# Fitting a nanobody to a family 88 glycosyl hydrolase

How can one small binder satisfy a surface that mixes aromatic rings, aliphatic side chains and charged groups? Nonpolar patches need close cover, while a charge taken out of water needs a partner. That is the problem posed by this site on a family 88 glycosyl hydrolase from Bacilli.

Target: MATTWFQDAKAYIEQKTAHNATTIGPFFPHTTLAGHYQLAEPQWWTAGFWPGILWHHYHATQDQATAALAEQLEEKMQPLLSDPSKLDHDMGFMWTLTSLARYDLTHDSKAKTNALLAATLLLGRFNSAGRYLEAWNSWQGADDTSGIVIIDSLMNISLLYWASEETSDPRFAVAATQHAETILREFVREDGSIHHMVNFNSATGEVLEKIGGQGFAEMSAWSRGCAWAIYGFAIAYHYTQKPEFFWLKPIKQRSILQMQTRK

Starting nanobody (VHH): QVQLVESGGGLVRPGGSLRLSCAASGSTISGFYMGWYRQAPGKQRELVARIDNNGETVYADSVKGRFTISRDNAKNAVYLQMNSLKPEDTAVYYCNAINLEKDYPFYWGQGTQVTVSS

Here is the predicted structure of the unmutated complex.
């Protein structure tokens, strides 16, 4: 009786996922319109979620058709690892949800190789002058985005920590930790509210501008950004045990409660 | 792709006013952070004013109380009302759009010259 709601929710999720496997199939849902999923390209930042859900469903059910569908979706994503100009910093969680999840469940050597390749490409985005992971690529030289970091970047660091554990190479974990430290220093205001973006000078690491999450009439916070901060600092705390990543300190606790958006 | 075209710049005497307009095309701007930046000769480009997708505004200290940024999402446009202009406001003014989605991070206009001189 004490776990009835949990068991009901689990059963519903399993039923819904099985239904969606037949209706969505080997495509990448992104949003909904009038009750129907709209599809996106494999390089879009949300692409990892559907195969990630399928890996969790496979974990729960051991259904081989579910695993086969997840693998089919990953095959569509894999060519992006050979064309990093189509990737941004969100490749971290895209491959965490897919190849890493597959490796954890199946120990497939190709899944491990793809997860490590994604981690290596993500590490290559690390700017040592500013100690951050670059969010976007400058395309065609139009604008210099080499100094841009967004709060969403914290969802990508678990892949780096995993890669350090898997390879015994500390460089992944060092980059992840330095990135998390930079986010804590530059994005988190004294009241605990969160900037959306920060632009750094990519040669010197100097902060040029902090963007978003500001309001003159009242402090406003981007609700999704605050959730990513809580998630990412929890990951950093788990791997480093550094007390500065422990969000429950009194000042940060009050600010986290204030970050709940009225919007 | 979003394209931004500024207008309304020119020569004005100290204490005068100008209204800059930024017309956007190629996409709606309702979800974008919109801003005005300026660059004086020999200086770095600096933020003048920004208006987020919810209508909240930020101003540089040097223009606070004199400049007003506004947006009209129905007209796909952003404005900068500049009052009590000073010689130190002389610069090229750029319209800026930041896409809150991850397709394209930044868009810049070509700039419009504002000159405040006796």
């Amino acid at each position: 009786m004490a776990t009835t709601w949990f068991q009901d929710a689990k059963a519903y999720i399993e039923q819904k996922t099985a239904h969606n496997a037949t209706t969505i199939g080997p495509f990448f849902p992104h949003t909904t319109l009038a009750g129907h999923y709209q599809l996106a390209e494999p390089q879009w930042w949300t692409a990892g979620f559907w195969p990630g859900i399928l890996w969790h469903h496979y974990h729960a059910t051991q259904d081989q058709a579910t695993a086969a569908l997840a693998e089919q979706l990953e095959e569509k994503m894999q060519p992006l690892l050979s064309d990093p100009s189509k990737l941004d910093h969100d490749m971290g969680f895209m491959w965490t949800l897919t190849s890493l999840a597959r490796y954890d469940l199946t120990h497939d050597s190709k899944a491990k190789t793809n997860a490590l390749l994604a981690a290596t490409l993500l590490l290559g985005r690390f700017n040592s002058a500013g100690r951050y992971l670059e969010a976007w690529n400058s395309w065609q030289g139009a604008d210099d985005t080499s100094g841009i970091v967004i709060i969403d970047s914290l969802m990508n660091i678990s892949l780096l920590y995993w890669a350090s554990e898997e390879t015994s190479d500390p460089r992944f974990a060092v980059a992840a930790t330095q990135h998390a430290e930079t986010i804590l220093r530059e994005f988190v205001r004294e009241d605990g509210s969160i900037h959306h973006m920060v632009n750094f000078n990519s040669a010197t690491g100097e902060v040029l501008e902090k963007i978003g999450g500001q309001g003159f009439a009242e402090m406003s916070a981007w609700s999704r950004g605050c959730a990513w901060a809580i998630y990412g600092f929890a990951i950093a705390y788990h791997y480093t045990q550094k007390p500065e990543f422990f969000w429950l300190k009194p000042i940060k606790q009050r600010s986290i409660l204030q970050m709940q958006t009225r919007k | 792709q979003v394209q931004l075209v500024e207008s309304g710049g020119g020569l004005v005497r100290p204490g005068g006013s100008l209204r800059l307009s930024c017309a956007a095309s190629g996409s709606t701007i309702s979800g974008f952070y919109m801003g005005w930046y300026r660059q004086a000769p020999g200086k770095q480009r600096e933020l003048v004013a920004r208006i987020d997708n919810n209508g909240e505004t930020v101003y540089a200290d040097s223009v606070k109380g004199r400049f007003t940024i506004s947006r009209d999402n129905a007209k796909n446009a952003v404005y900068l009302q500049m009052n009590s202009l000073k010689p130190e406001d002389t610069a090229v003014y750029y319209c800026n759009a930041i896409n809150l989605e991850k397709d394209y991070p930044f868009y810049w206009g070509q700039g419009t010259q504002v000159t405040v001189s006796s």

All structures and outcomes here are model predictions, untested by experiment. Numbering is sequential along each chain rather than following an antibody scheme. Substitutions are always in the binder, and each mutant is built on and compared with the running best, initially the starting nanobody.

## T57→G

T57, in CDR2, has no lasting contact with the target. Does T57→G render the binder less effective?

No, it is predicted to be about equally effective. Glycine makes no contact either, so this side chain seems to matter little. The running best keeps threonine.

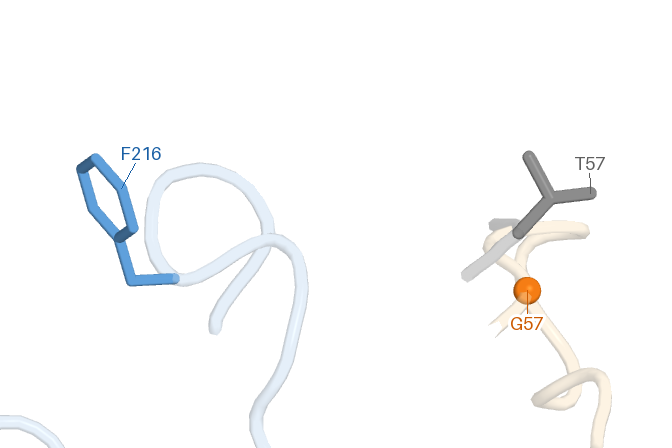
T57→G near target F216, with the old side chain gray, the new one orange and target residues blue. Only one of the repeated predictions is pictured each time, with dashes for its possible hydrogen bonds; some don't hold up in repeat predictions, and the text doesn't count them.

## Y33→H/V58→P/I98→D

Y33 in CDR1 rests on target I211 and G212, V58 in CDR2 grazes target Q214, and I98 in CDR3 lies against target M197. Will the target be bound less tightly after Y33→H/V58→P/I98→D?

Yes, less tightly, by prediction, and the mutant is dropped. No reliable pose emerges. A carboxylate beside methionine is a plausible liability, but the histidine or proline could also be responsible.

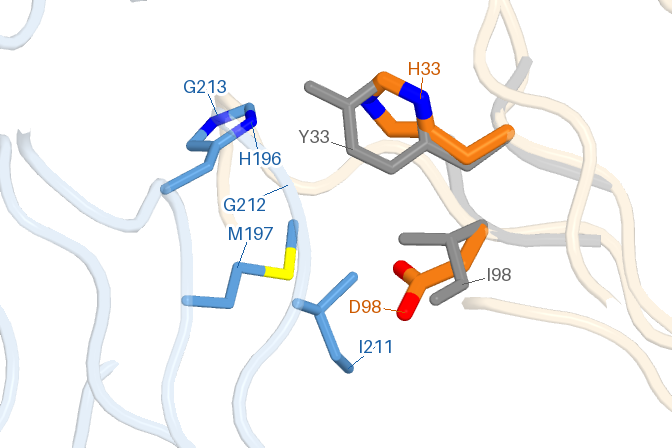
Y33→H and I98→D laid onto the earlier pose, with target H196, M197, I211, G212 and G213.

## D103→P

D103, in CDR3, leans on target W44. What is the expected binding outcome of D103→P?

Probably much improved binding, and this mutant becomes the running best. The pose shifts: proline only brushes target W136, binder P105 leaves that ring, and framework L47 meets target E209. So slight a contact hardly explains the gain. Proline may instead stiffen the loop in a useful shape, or remove an awkward charge.

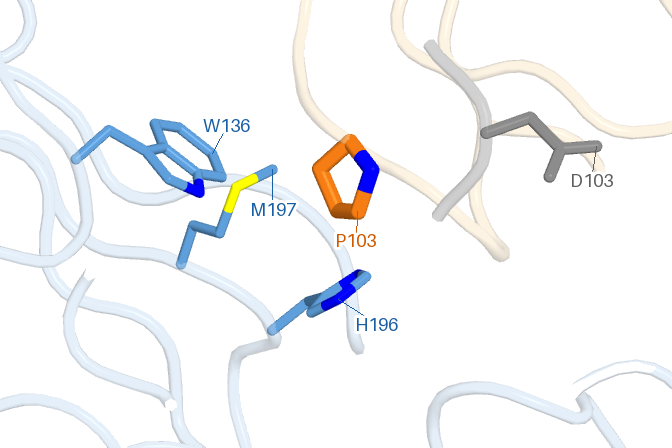
D103→P, with the old binder laid onto the new pose, beside target W136, H196 and M197.

## G31→T/V58→K/K102→R

In the current pose, G31 in CDR1, V58 and K102 in CDR3 all lack steady target contacts. Does G31→T/V58→K/K102→R make the binder less effective?

Yes, far less effective in the model, so it is set aside. K58 hydrogen-bonds to the backbone of target K210, but T31 and R102 find no partner. The pose moves, and binder Y33 loses its packing and hydrogen bond with target H196. No single substitution can be blamed.

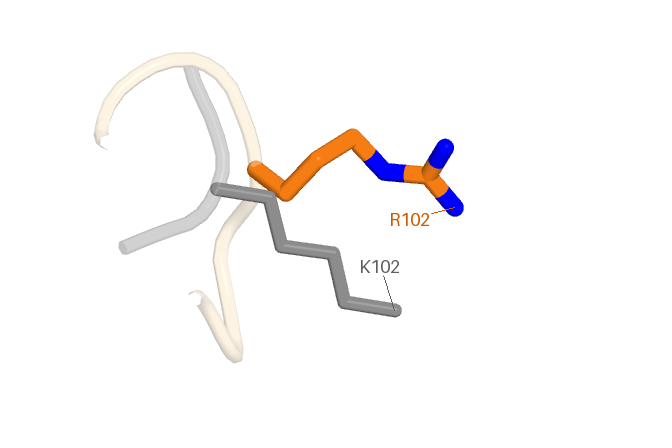
K102→R, with no target residue close enough to be drawn.

## R50→E/N54→S/L100→Y

In CDR2, R50 forms a salt bridge with target E209 and lies on I211, while N54 skims target Q214, F216, A217 and M219. The backbone of L100, in CDR3, hydrogen-bonds to target R224. Will the target be held less tightly after R50→E/N54→S/L100→Y?

Yes, predicted binding is far weaker, and the running best stands. The mutant has no dependable pose. Turning a salt bridge into two facing negative charges is a likely cause, though the other substitutions may contribute.

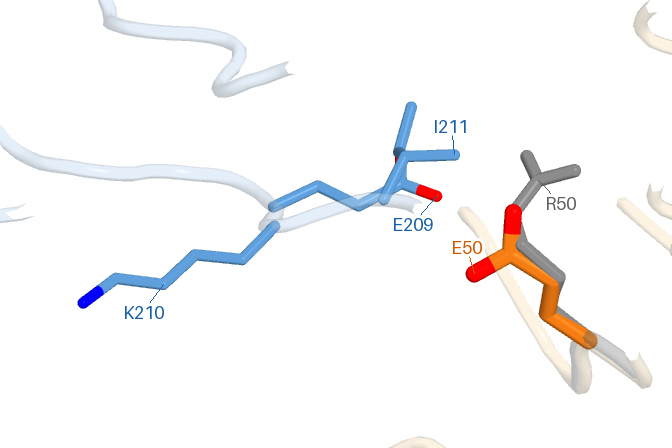
R50→E laid onto the earlier pose, with target E209, K210 and I211.

## K102→R/P105→S/Y107→R

None of these three CDR3 residues holds a steady target contact in the running best. What is the expected outcome of K102→R/P105→S/Y107→R?

Probably improved binding, and all three are carried forward. In a shifted pose, R102 lies against target W45 and forms salt bridges with D90 and D152, as lysine did in the starting design. R107 pairs with target D143, and S105 grazes W136. Framework Y37 and Q44 gain hydrogen bonds to target N199 and N201 respectively, while binder Y33 leaves target H196.

Matching positive charges to aspartates plausibly helps. Yet R102 found no partner in the earlier mutant that carried it, so its value seems to depend on how the loop sits.

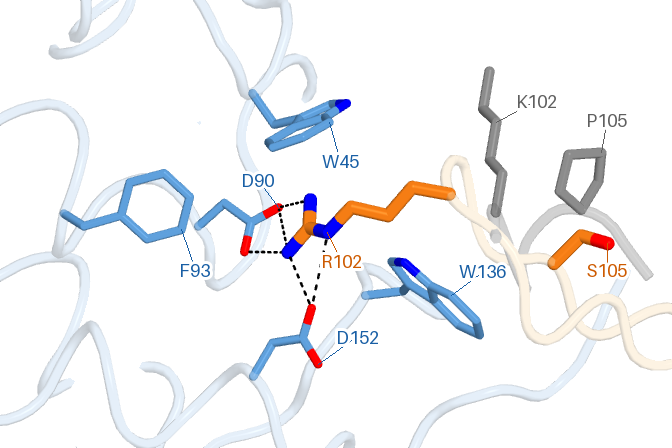
K102→R and P105→S, with target W45, D90, F93, W136 and D152.

## L100→Y/R102→Y

L100 now nestles against target H196, M197 and I211, with its backbone bonded to R224. R102 touches target W45 and bridges D90 and D152. Does L100→Y/R102→Y render the binder less effective?

Yes, less effective by prediction, and neither tyrosine is kept. The pose changes, leaving Y100 on target H196 alone and Y102 on W44. Both salt bridges vanish, as do the framework hydrogen bonds to target N199 and N201. Tyrosine cannot replace arginine's charge, and it may fit leucine's niche poorly.

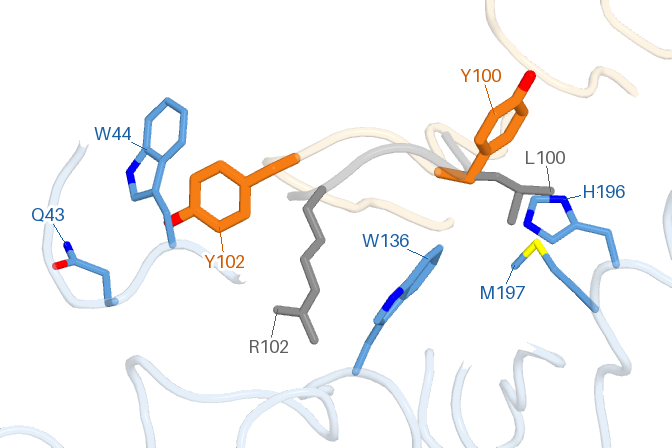
L100→Y and R102→Y, with the old binder laid onto the new pose, beside target Q43, W44, W136, H196 and M197.

## P103→S

P103 now sits against target W44. Will the target be bound less tightly after P103→S?

Yes, far less tightly in the model, so proline stays. Serine has no steady contact, binder Y104 loses its packing and hydrogen bond with target H196, and binder Q44 leaves target L208. Proline has now beaten both aspartate and serine in single substitutions, which suggests that its constrained backbone organizes the loop.

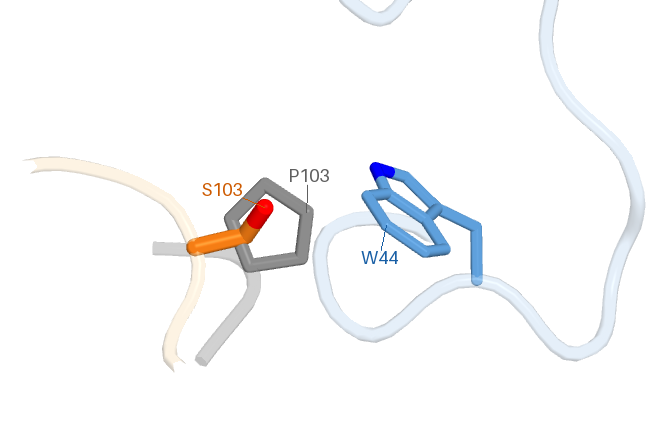
P103→S beside target W44.

## F106→L/R107→Y

F106, in CDR3, covers target W136, T145 and I148, and R107 forms a salt bridge with target D143. What binding outcome is expected from F106→L/R107→Y?

Probably greatly diminished binding, and the mutant is discarded. L106 reaches only target W136, and Y107 has no steady partner. Framework hydrogen bonds to target N199, N201 and E206 also disappear. Reduced nonpolar coverage and the missing charge could each be costly.

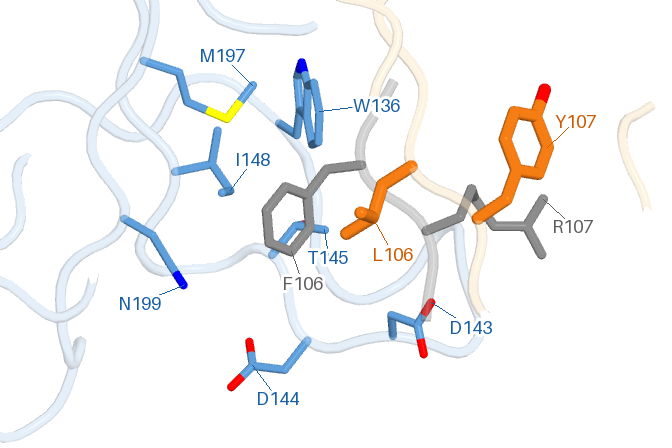
F106→L and R107→Y, with target W136, D143, D144, T145, I148, M197 and N199.

## F32→D/V58→K

Neither F32, in CDR1, nor V58 keeps a contact with the target. Does F32→D/V58→K leave the binder less effective?

No, it is predicted to be more effective and becomes the running best. D32 makes no contact, but K58 lies along target E209, forms a salt bridge with it and hydrogen-bonds to the K210 backbone. Binder R102 also packs more closely on target D152.

Lysine is the more visible explanation, although D32 may help indirectly. K58 lacked this salt bridge in the earlier, weaker mutant, so any benefit probably depends on the pose.

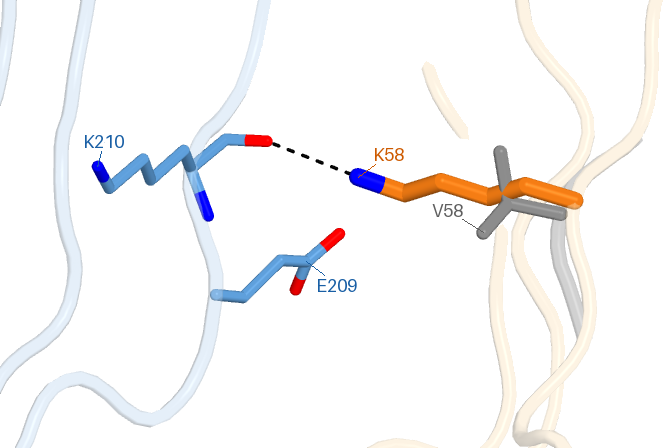
V58→K beside target E209 and K210.

## I98→V

I98 rests on target M197 and I211. Will the target be gripped less tightly after I98→V?

No, about equally tightly, by prediction, and the running best retains isoleucine. Valine keeps both contacts, and binder F106 gains contact with target M197 and N199. This nonpolar patch apparently tolerates a branched side chain one carbon smaller.

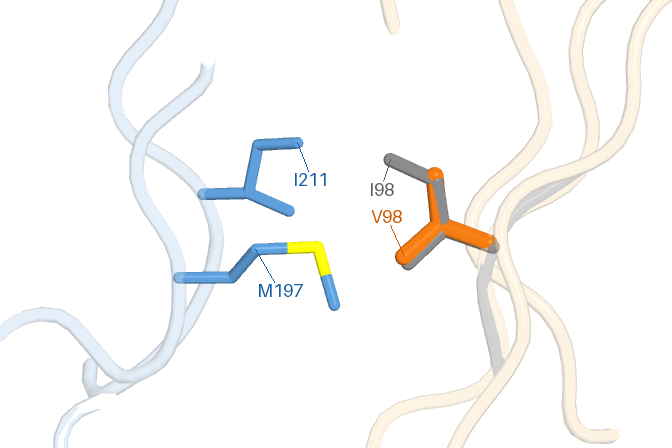
I98→V beside target M197 and I211.

## E101→W/R102→N

E101, in CDR3, forms a salt bridge with target R224. R102 lies on target W45 and pairs with D90 and D152. What is the expected outcome of E101→W/R102→N?

Probably much weaker binding, so both are rejected. W101 lies against target A221 and R224, while N102 has no lasting contact. Binder K58 also loses its salt bridge to target E209. The added aromatic surface seems a poor exchange for the lost charge pairs.

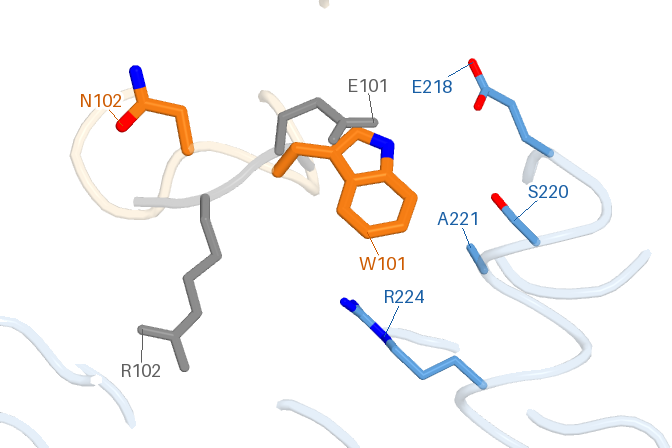
E101→W and R102→N, with the old binder laid onto the new pose, beside target E218, S220, A221 and R224.

## Y33→F

Y33 lies over target I211 and G212. Does Y33→F render the binder less effective?

No, the model finds it about equally effective, and tyrosine remains. Phenylalanine covers the same residues, suggesting that the hydroxyl is dispensable in this pose.

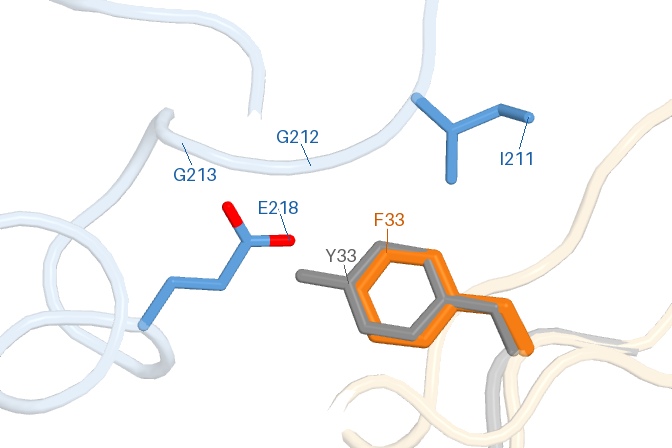
Y33→F, with target I211, G212, G213 and E218.

## Y33→I/R102→E/S105→K

Y33 covers target I211 and G212, R102 engages target W45, D90 and D152, and S105 brushes target W136. Will the target be bound less tightly after Y33→I/R102→E/S105→K?

Yes, far less tightly according to the prediction, and the running best is unchanged. No trustworthy pose is found. Glutamate would probably be repelled by the two target aspartates, although the other substitutions cannot be cleared.

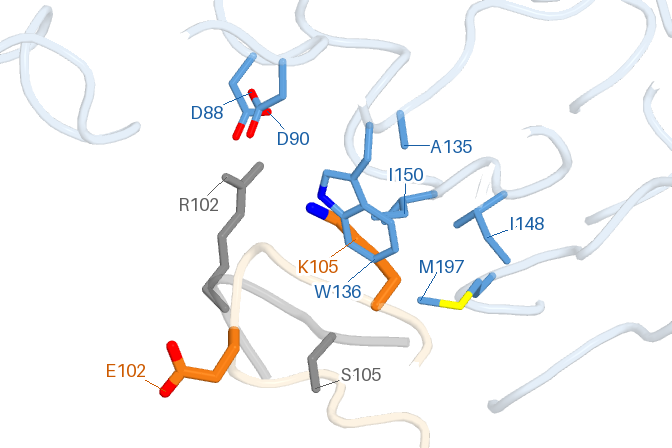
R102→E and S105→K laid onto the earlier pose, with target D88, D90, A135, W136, I148, I150 and M197.

## What this target wants from a binder

The best design overall carries F32→D/V58→K/K102→R/D103→P/P105→S/Y107→R. It has a confidently modelled interface and is predicted to bind far better than the starting nanobody.

Final sequence: QVQLVESGGGLVRPGGSLRLSCAASGSTISGDYMGWYRQAPGKQRELVARIDNNGETKYADSVKGRFTISRDNAKNAVYLQMNSLKPEDTAVYYCNAINLERPYSFRWGQGTQVTVSS

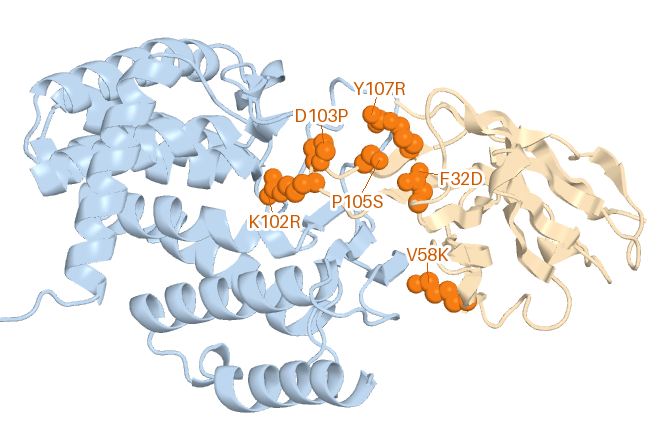
The final complex, with the target pale blue, the binder pale orange and side chains that differ from the start as orange spheres.

The clearest preference in the predictions is for proline at binder position 103, beside target W44. They also favor complementary charges, though these were only ever changed in combination. Binder R102 meets target D90 and D152, R107 meets D143, R50 and K58 meet E209, and E101 meets R224.

Among these charges, the predictions favor nonpolar cover. Isoleucine or valine at binder 98 and leucine at 100 suit target M197 and I211, and tyrosine or phenylalanine at 33 suits I211 and G212. Binder F106 covers target W136, T145 and I148, while Y104 packs on W136 and I150 and hydrogen-bonds to D152 and H196. Framework Y37, Q44 and W108 add further hydrogen bonds, although neither they nor Y104 were varied.

The predictions argue against giving up the proline. More tentatively, they disfavor acids at binder 50, 98 or 102, tyrosine at 100, a smaller side chain at 106, and neutral replacements for the paired charges of CDR3.